Mutations in a minibinder designed against a probable dihydroxyacetone kinase regulator from Bacillota

Target sequence: MSDSTTTKKAIAKGFKKLMLEKRFDKITISDIAASCGINRQTFYYHFRDKYDLLDWIYYNEAIHYLVDDLTLDNWSDKVYEMLKTMKAESYFYINAFKASGSKEFESYLTHAVQGMFQSLIDQLAKGVEMDPRDREFIASFYAFGLVGIIVSWTHARMPEDPEDLKRRFENLVLGTKKVSADRL

Starting binder sequence: GKSKALIQNAKDIAVEHITSPDSTYTEDEKKAIIKLFNDLLDEVPDDSNNTIETTFELFGILSQVLR

Modelled complex:
């Protein structure tokens, strides 16, 4: 972990302390700097503004689970780990969504999930020429469904437990035909 | 056609998984899974290129097999 990443994580920690007690739109750079024992100049060395910090947290702490080492048998576990992490810091995501809306998170997550399903399609379709428009259509279908549910869940203050939501996502992907015990 | 090629790829992925050292599938279960894919291959016309429908179906099947 680089020294810059260590400092960014320290800034993020101080910012999250403030998010326990203040709305995102009320938090100033001076507040953040004071919370983690740095000056404003050190903050600006790492982040352009508090929105840049917010986006970095979204990606670094949540969305990164969906970027690496995806397989047909682990994708739902990766989604579960992201959901579990978000629920553990629900105060942060609920505050952020309420104050700034969910459009930036939704955009980043959609891109990540589309990439995830494109990678899964590529694994399945090795050696098969697939129309790129069909490939994008399938990936987008799954991405819009999953992202829409996750964003709605967060706006509703995360009522479902992550494990239950994972199971519902698995059923969504399963939903065209069931493999019966008689067929196995 | 492209539909059969996708089903064959899914079968190969499933077979690798169920025959791995970490697998908990019984021999009877392995036979049933292989039969499922062989039945799918027999049902689909040789010239079928219905890649969207086939992909959705295979994701469903693989998510159960690869669990």
């Amino acid at each position: 972990m680089s020294d810059s990443t260590t400092t960014k994580k320290a800034i993020a920690k101080g910012f999250k302390k403030l998010m326990l007690e203040k709305r995102f739109d009320k938090i100033t750079i001076s507040d953040i700097a004071a919370s983690c024992g740095i000056n404003r100049q050190t903050f600006y060395y790492h982040f352009r503004d508090k929105y840049d910090l917010l986006d970095w947290i979204y990606y670094n702490e949540a969305i990164h689970y969906l970027v690496d080492d995806l397989t047909l048998d682990n994708w739902s576990d990766k989604v579960y780990e992201m959901l579990k992490t978000m629920k553990a810091e629900s105060y942060f995501y609920i505050n952020a969504f309420k104050a700034s809306g969910s459009k930036e998170f939704e955009s980043y997550l959609t891109h990540a999930v589309q990439g995830m399903f494109q990678s899964l399609i590529d694994q399945l379709a090795k050696g098969v020429e697939m129309d790129p428009r069909d490939r994008e259509f399938i990936a987008s279908f799954y991405a819009f469904g999953l992202v829409g549910i996750i964003v709605s869940w967060t706006h509703a203050r995360m009522p479902e437990d992550p494990e239950d939501l994972k199971r519902r996502f698995e059923n969504l992907v399963l939903g065209t035909k069931k493999v019966s015990a008689d067929r196995l | 056609g492209k539909s059969k090629a996708l089903i064959q790829n899914a079968k190969d992925i499933a077979v690798e998984h169920i025959t791995s050292p970490d697998s908990t599938y019984t021999e009877d279960e392995k036979k049933a899974i292989i039969k499922l894919f062989n039945d799918l291959l027999d049902e689909v016309p040789d010239d079928s290129n219905n890649t969207i429908e086939t992909t959705f179906e295979l994701f469903g099947i693989l998510s159960q097999v690869l669990r």

All structures, and every gain, loss or lack of change described here, were computed rather than measured.

1. The predicted outcome of Lys31Ala+Ser63Thr was improved engagement of the target. In binder helix 3, Ser63 had only grazed target Leu174, whereas threonine, with its extra methyl group, packed against target Glu170. Position 31 in helix 2 made no steady contact with either side chain, and neighbouring Ala32 lost target Leu184. Both mutations were carried forward.

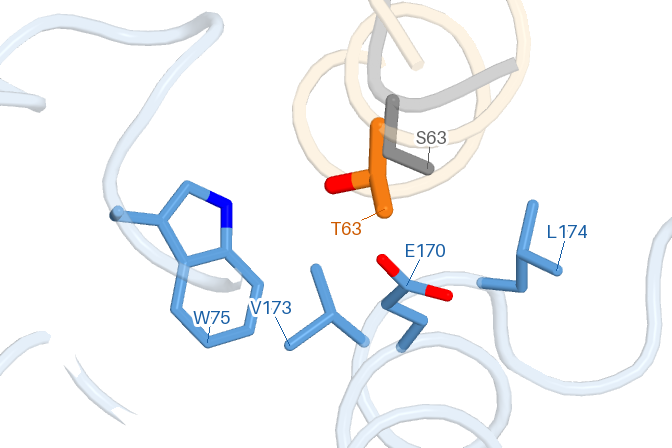
Ser63Thr near target Trp75, Glu170, Val173 and Leu174, with the old side chain gray, the new one orange and target residues blue. In every panel, a dashed line is a polar contact in that particular model; only those that persist from model to model count as bonds in the text.

2. The computed verdict on Thr55Met+Phe56Tyr was greatly reduced binding. In helix 3, Met55 reached beyond target Ile138 to Ile121, Leu124 and Met130, while binder Leu6 lost the latter two. Tyr56 kept target Tyr142 but lost Ile138 and Phe141. Methionine may have displaced helix 1, and the tyrosine hydroxyl may have suited its nonpolar surroundings poorly.

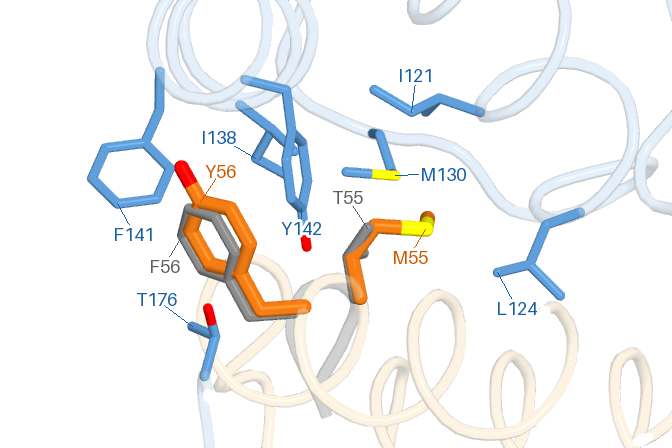
Thr55Met and Phe56Tyr near target Ile121, Leu124, Met130, Ile138, Phe141 and Tyr142.

3. Per the model, Glu53Phe+Glu57Leu probably impaired recognition severely. Neither helix 3 glutamate had a steady contact in the best design so far. Phe53 found none, Leu57 only brushed target Thr176, and binder Ile61 lost target Val179. These small shifts did not explain so large a loss.

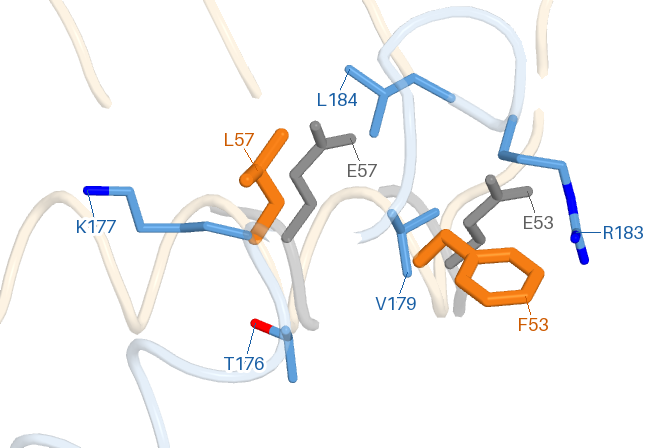
Glu53Phe and Glu57Leu near target Thr176, Lys177, Val179 and Arg183.

4. Phe56Leu+Phe59Met brought a predicted loss of engagement. Leu56 retained only target Tyr142. Further along helix 3, Met59 kept target Leu72, Leu120 and Leu124 and gained Phe117, but lost Ile121 and Tyr142. Although still hydrophobic, these side chains presumably filled the site less well than the aromatic rings.

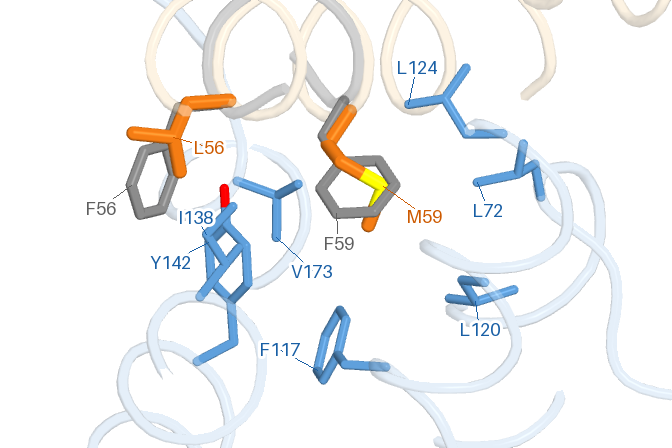
Phe56Leu and Phe59Met near target Leu72, Phe117, Leu120, Leu124 and Tyr142.

5. For Leu36Glu+Gln64Glu, the modelled verdict was improved binding. Both positions, in helices 2 and 3 respectively, gave up packing on target Val179 and formed salt bridges with target Lys177, and Glu64 kept Leu174. Binder Phe56 also gained target Phe137 and Thr176. Charge pairing apparently outweighed the lost packing, and this candidate became the best design so far.

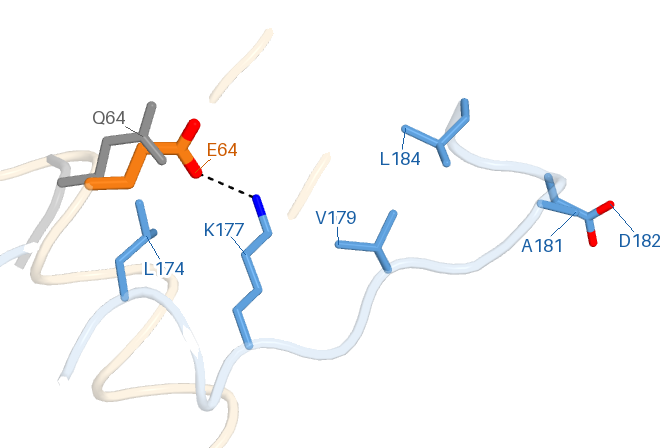
Gln64Glu near target Leu174, Lys177 and Val179.

6. Leu40Ala+Thr63Leu probably weakened recognition, according to the model. Ala40 in helix 2 lost a marginal contact with target Arg183. Leu63 added target Trp75 and Val173 to Glu170 and Leu174, yet binder Phe56 lost target Phe137. The bulkier leucine may have shifted helix 3, although the alanine could also have been responsible.

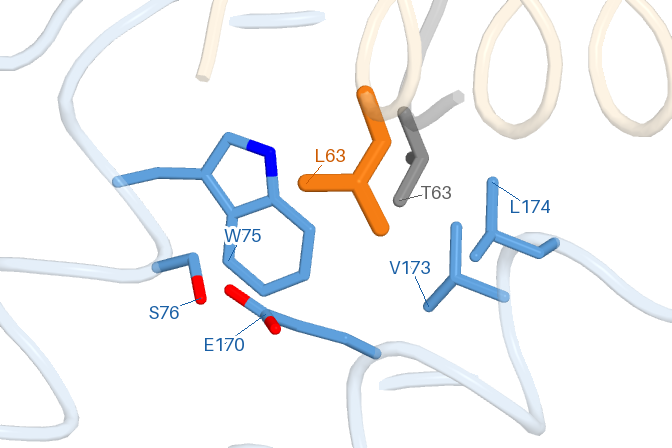
Thr63Leu near target Trp75, Glu170, Val173 and Leu174.

7. The computed outcome of Ser3Ala+His17Tyr+Tyr25Lys+Ser48Asp was an improvement. In helix 1, Tyr17 packed against target Asp73, which histidine had scarcely reached. Asp48, in the loop before helix 3, formed a new salt bridge with target Arg183. Binder Val44 also gained Arg183, while Glu53 gained target Val179 and a backbone hydrogen bond with Ser180, suggesting a firmer hold on the target's C-terminal segment. Positions 3 and 25 made no steady contact before or after. All four mutations were retained, with their separate contributions unresolved.

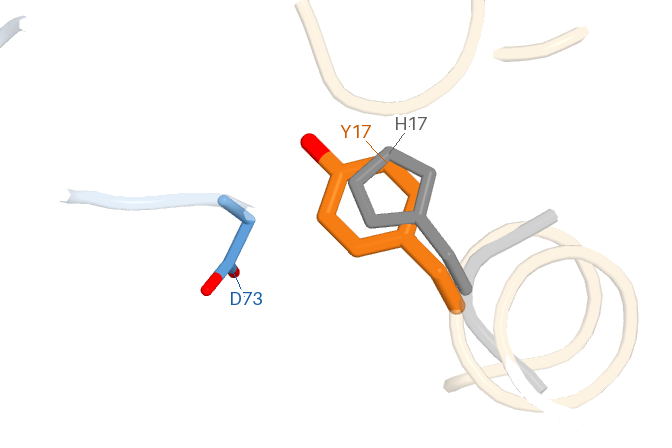
His17Tyr beside target Asp73.

8. The predicted verdict on Glu43Tyr+Phe59Leu was reduced binding. In helix 2, Tyr43 packed on target Arg183 and Leu184, where glutamate had only skimmed Leu184, but binder Val44 and Asp48 lost Arg183. Leu59 kept target Leu124 and Tyr142 while losing Leu72, Leu120, Ile121 and Ile138, consistent with an underfilled pocket.

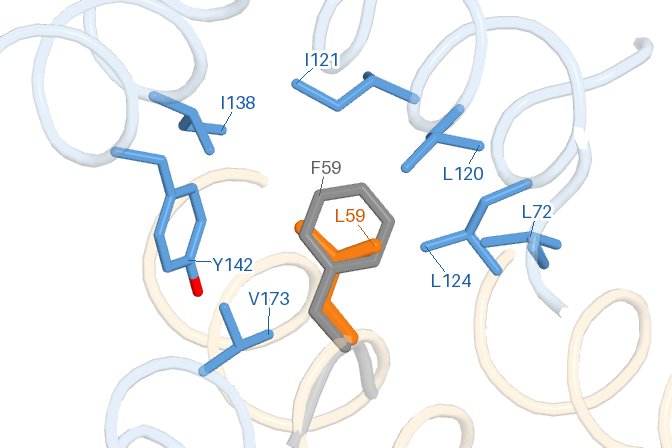
Phe59Leu near target Leu72, Leu120, Ile121, Leu124, Ile138 and Tyr142.

9. Per the model, Glu43Lys+Ile52Val+Leu58Val+Phe59Gln probably impaired recognition drastically, and no reliable binding arrangement emerged. Ile52 had packed on target Asp134, Phe137 and Ile138, and Leu58 on Leu124. Shortening both while putting a polar amide in the Phe59 pocket plausibly undermined the hydrophobic face of helix 3.

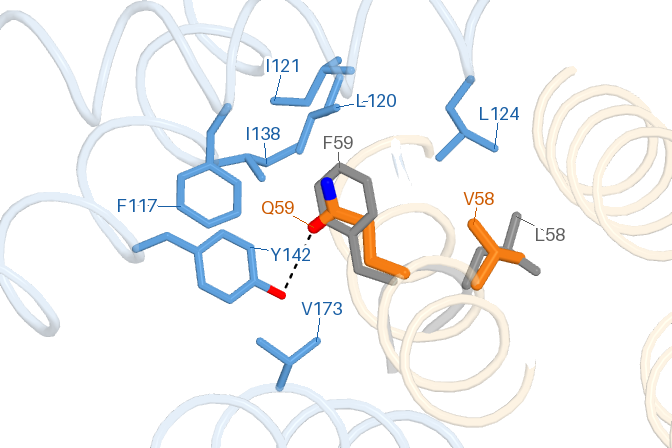
Leu58Val and Phe59Gln near target Leu120, Ile121, Leu124, Ile138 and Tyr142.

10. Ile13Val+Val44Glu+Ile52Lys+Phe59Thr gave a large predicted loss, with the binder's placement uncertain. Ile13 in helix 1 had contacted target Leu72 and Leu124, and loop residue Val44 had rested on Arg183. Any of the mutations could have contributed, but charged Lys52 and small, polar Thr59 seemed poor matches for their largely nonpolar sites.

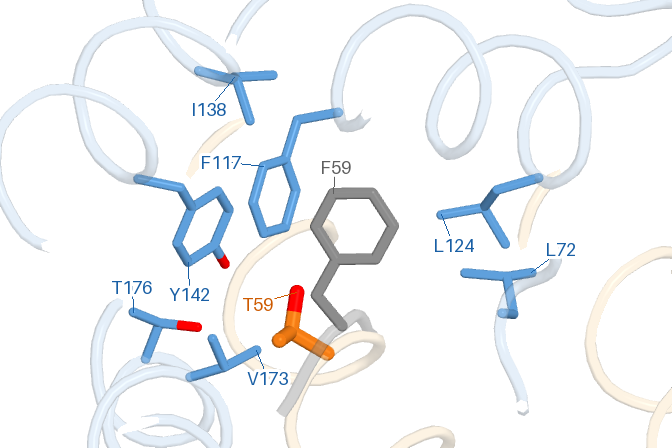
Phe59Thr, overlaid on the earlier design's pose, near target Leu72, Leu124, Ile138 and Tyr142.

11. The modelled verdict on Phe56Tyr+Ile61Asp was much weaker binding. Tyr56 held target Phe141 and Tyr142 but lost Phe137, Ile138, Thr176 and Val179, along with a backbone hydrogen bond to Thr176. In the same helix, Asp61 lost isoleucine's packing on target Lys177 and formed no salt bridge. As in candidate 2, the added hydroxyl appeared to be poorly accommodated.

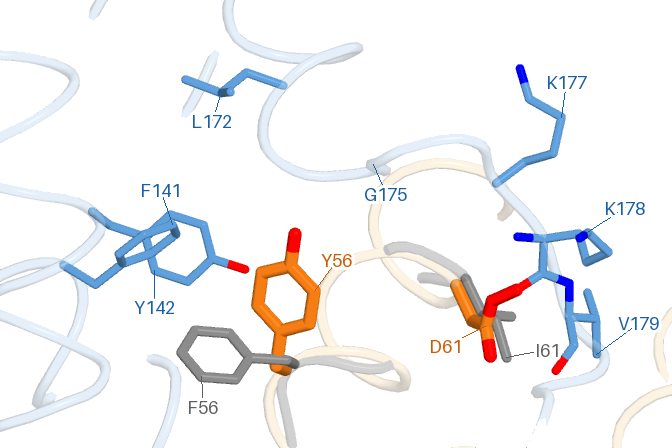
Phe56Tyr and Ile61Asp near target Phe141, Tyr142, Lys177 and Val179.

12. In the model, Lys2Tyr+Glu36Asn probably damaged recognition badly, leaving no dependable complex. Lys2, at the start of helix 1, had packed on target Val128 and Glu129 and hydrogen-bonded to the Glu129 backbone. Neutral Asn36 could not reproduce the salt bridge with target Lys177. The mutations may therefore have loosened two separate anchors.

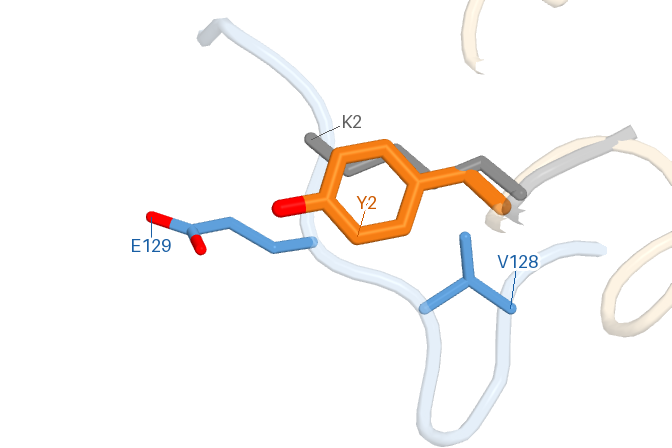
Lys2Tyr, overlaid on the earlier design's pose, beside target Val128 and Glu129.

13. The predicted outcome of Lys2Asn+Glu53Trp+Phe56Ile+Gly60Val was a large loss. Asn2 kept target Val128 and the hydrogen bond to Glu129, while Trp53 exchanged target Val179 and Ser180 for Arg183. Ile56 was left merely brushing target Tyr142. Gly60 had lain lightly against target Val173, Leu174, Thr176 and Lys177, whereas valine packed only on Val173. Removing the ring and adding bulk one turn away may have unseated helix 3.

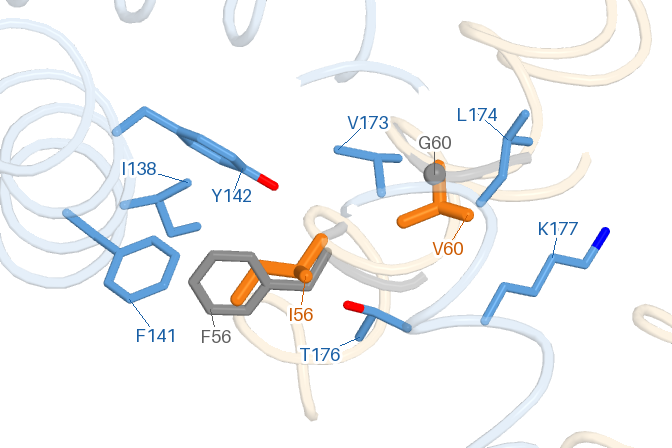
Phe56Ile and Gly60Val near target Ile138, Phe141, Tyr142, Val173, Thr176 and Lys177.

14. For Thr51Val+Glu53Ala+Glu57Asp+Leu62Asn, all in helix 3, the computed verdict was sharply reduced binding. Val51 added target Asp134 to Met130, and position 62 remained peripheral. Ala53 lost target Val179 and Ser180. Asp57 kept the salt bridge with target Arg183 but traded Lys177 and Ser180 for Lys178. Binder Phe56 also lost target Phe137 and Val179, suggesting that the shorter side chains held the C-terminal segment less favorably.

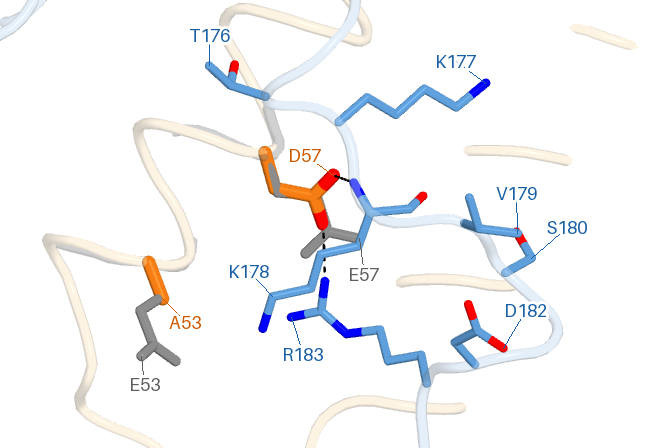
Glu53Ala and Glu57Asp near target Lys177, Lys178, Val179, Ser180 and Arg183.

15. Per the model, Lys2Val+Phe59Tyr probably impaired recognition greatly. Val2 made only glancing contact with target Val128 and Glu129 and lost the hydrogen bond. Tyr59 hydrogen-bonded to the backbone of target Ile121 but lost Leu124 and Ile138. The new bond apparently did not offset the poorer packing at the two sites.

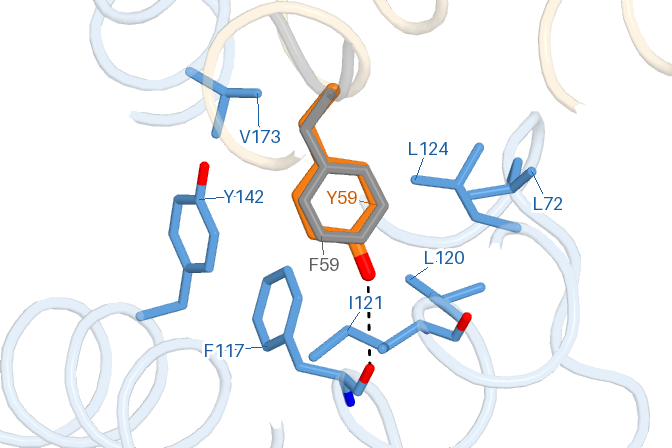
Phe59Tyr near target Leu72, Leu120, Ile121, Leu124 and Tyr142.

16. Glu43Asp+Ile52Gly+Gly60Tyr+Glu64Met produced a large predicted loss, and the binder could not be placed with confidence. Glycine removed the side chain that had packed on target Phe137 and Ile138, and methionine removed a charge paired with target Lys177. Tyr60 probably crowded the target around Val173, while position 43 had been marginal.

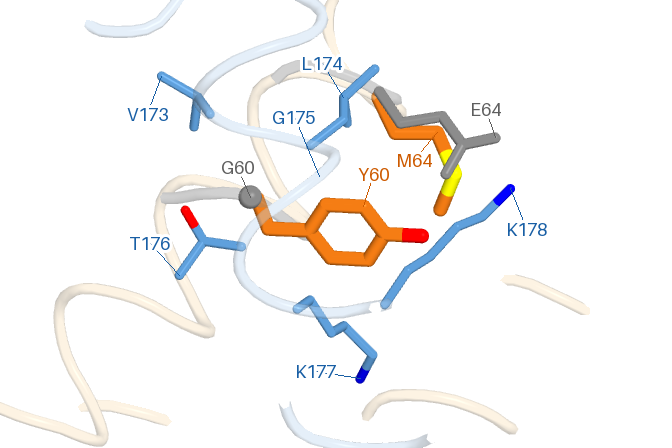
Gly60Tyr and Glu64Met near target Val173, Leu174, Thr176 and Lys177.

Candidate 7 was the best design overall, combining the mutations of candidates 1, 5 and 7. It was predicted to bind far better than the starting design, with a confidently modelled interface.

Final binder sequence: GKAKALIQNAKDIAVEYITSPDSTKTEDEKAAIIKEFNDLLDEVPDDDNNTIETTFELFGILTEVLR

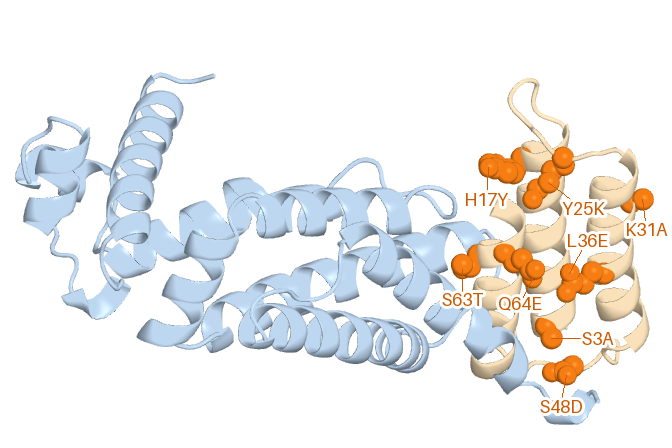
The final complex, with the target pale blue, the binder pale orange and side chains differing from the start shown as orange spheres.

The predictions favored a hydrophobic face on binder helix 3, with Phe56 against target Phe137, Ile138, Phe141 and Tyr142, and Phe59 against target Leu72, Leu120, Ile121 and Leu124. Binder Ile52 and Leu58 flanked these rings, with small residues nearby at Thr55, Gly60 and Thr63. Helix 1 supplied Leu6 and Ile13 against target Leu124, Lys2 at target Glu129 and Tyr17 at target Asp73. Around this core, the predictions favored acidic binder residues: Glu36 and Glu64 for target Lys177, Asp48 and Glu57 for target Arg183, and Glu53 beside target Ser180.

They disfavored replacing either phenylalanine, even with tyrosine, shrinking or charging position 52, enlarging position 60, replacing Lys2, and removing or shortening those acidic side chains. Because every candidate combined mutations, these preferences for individual positions remained inferences.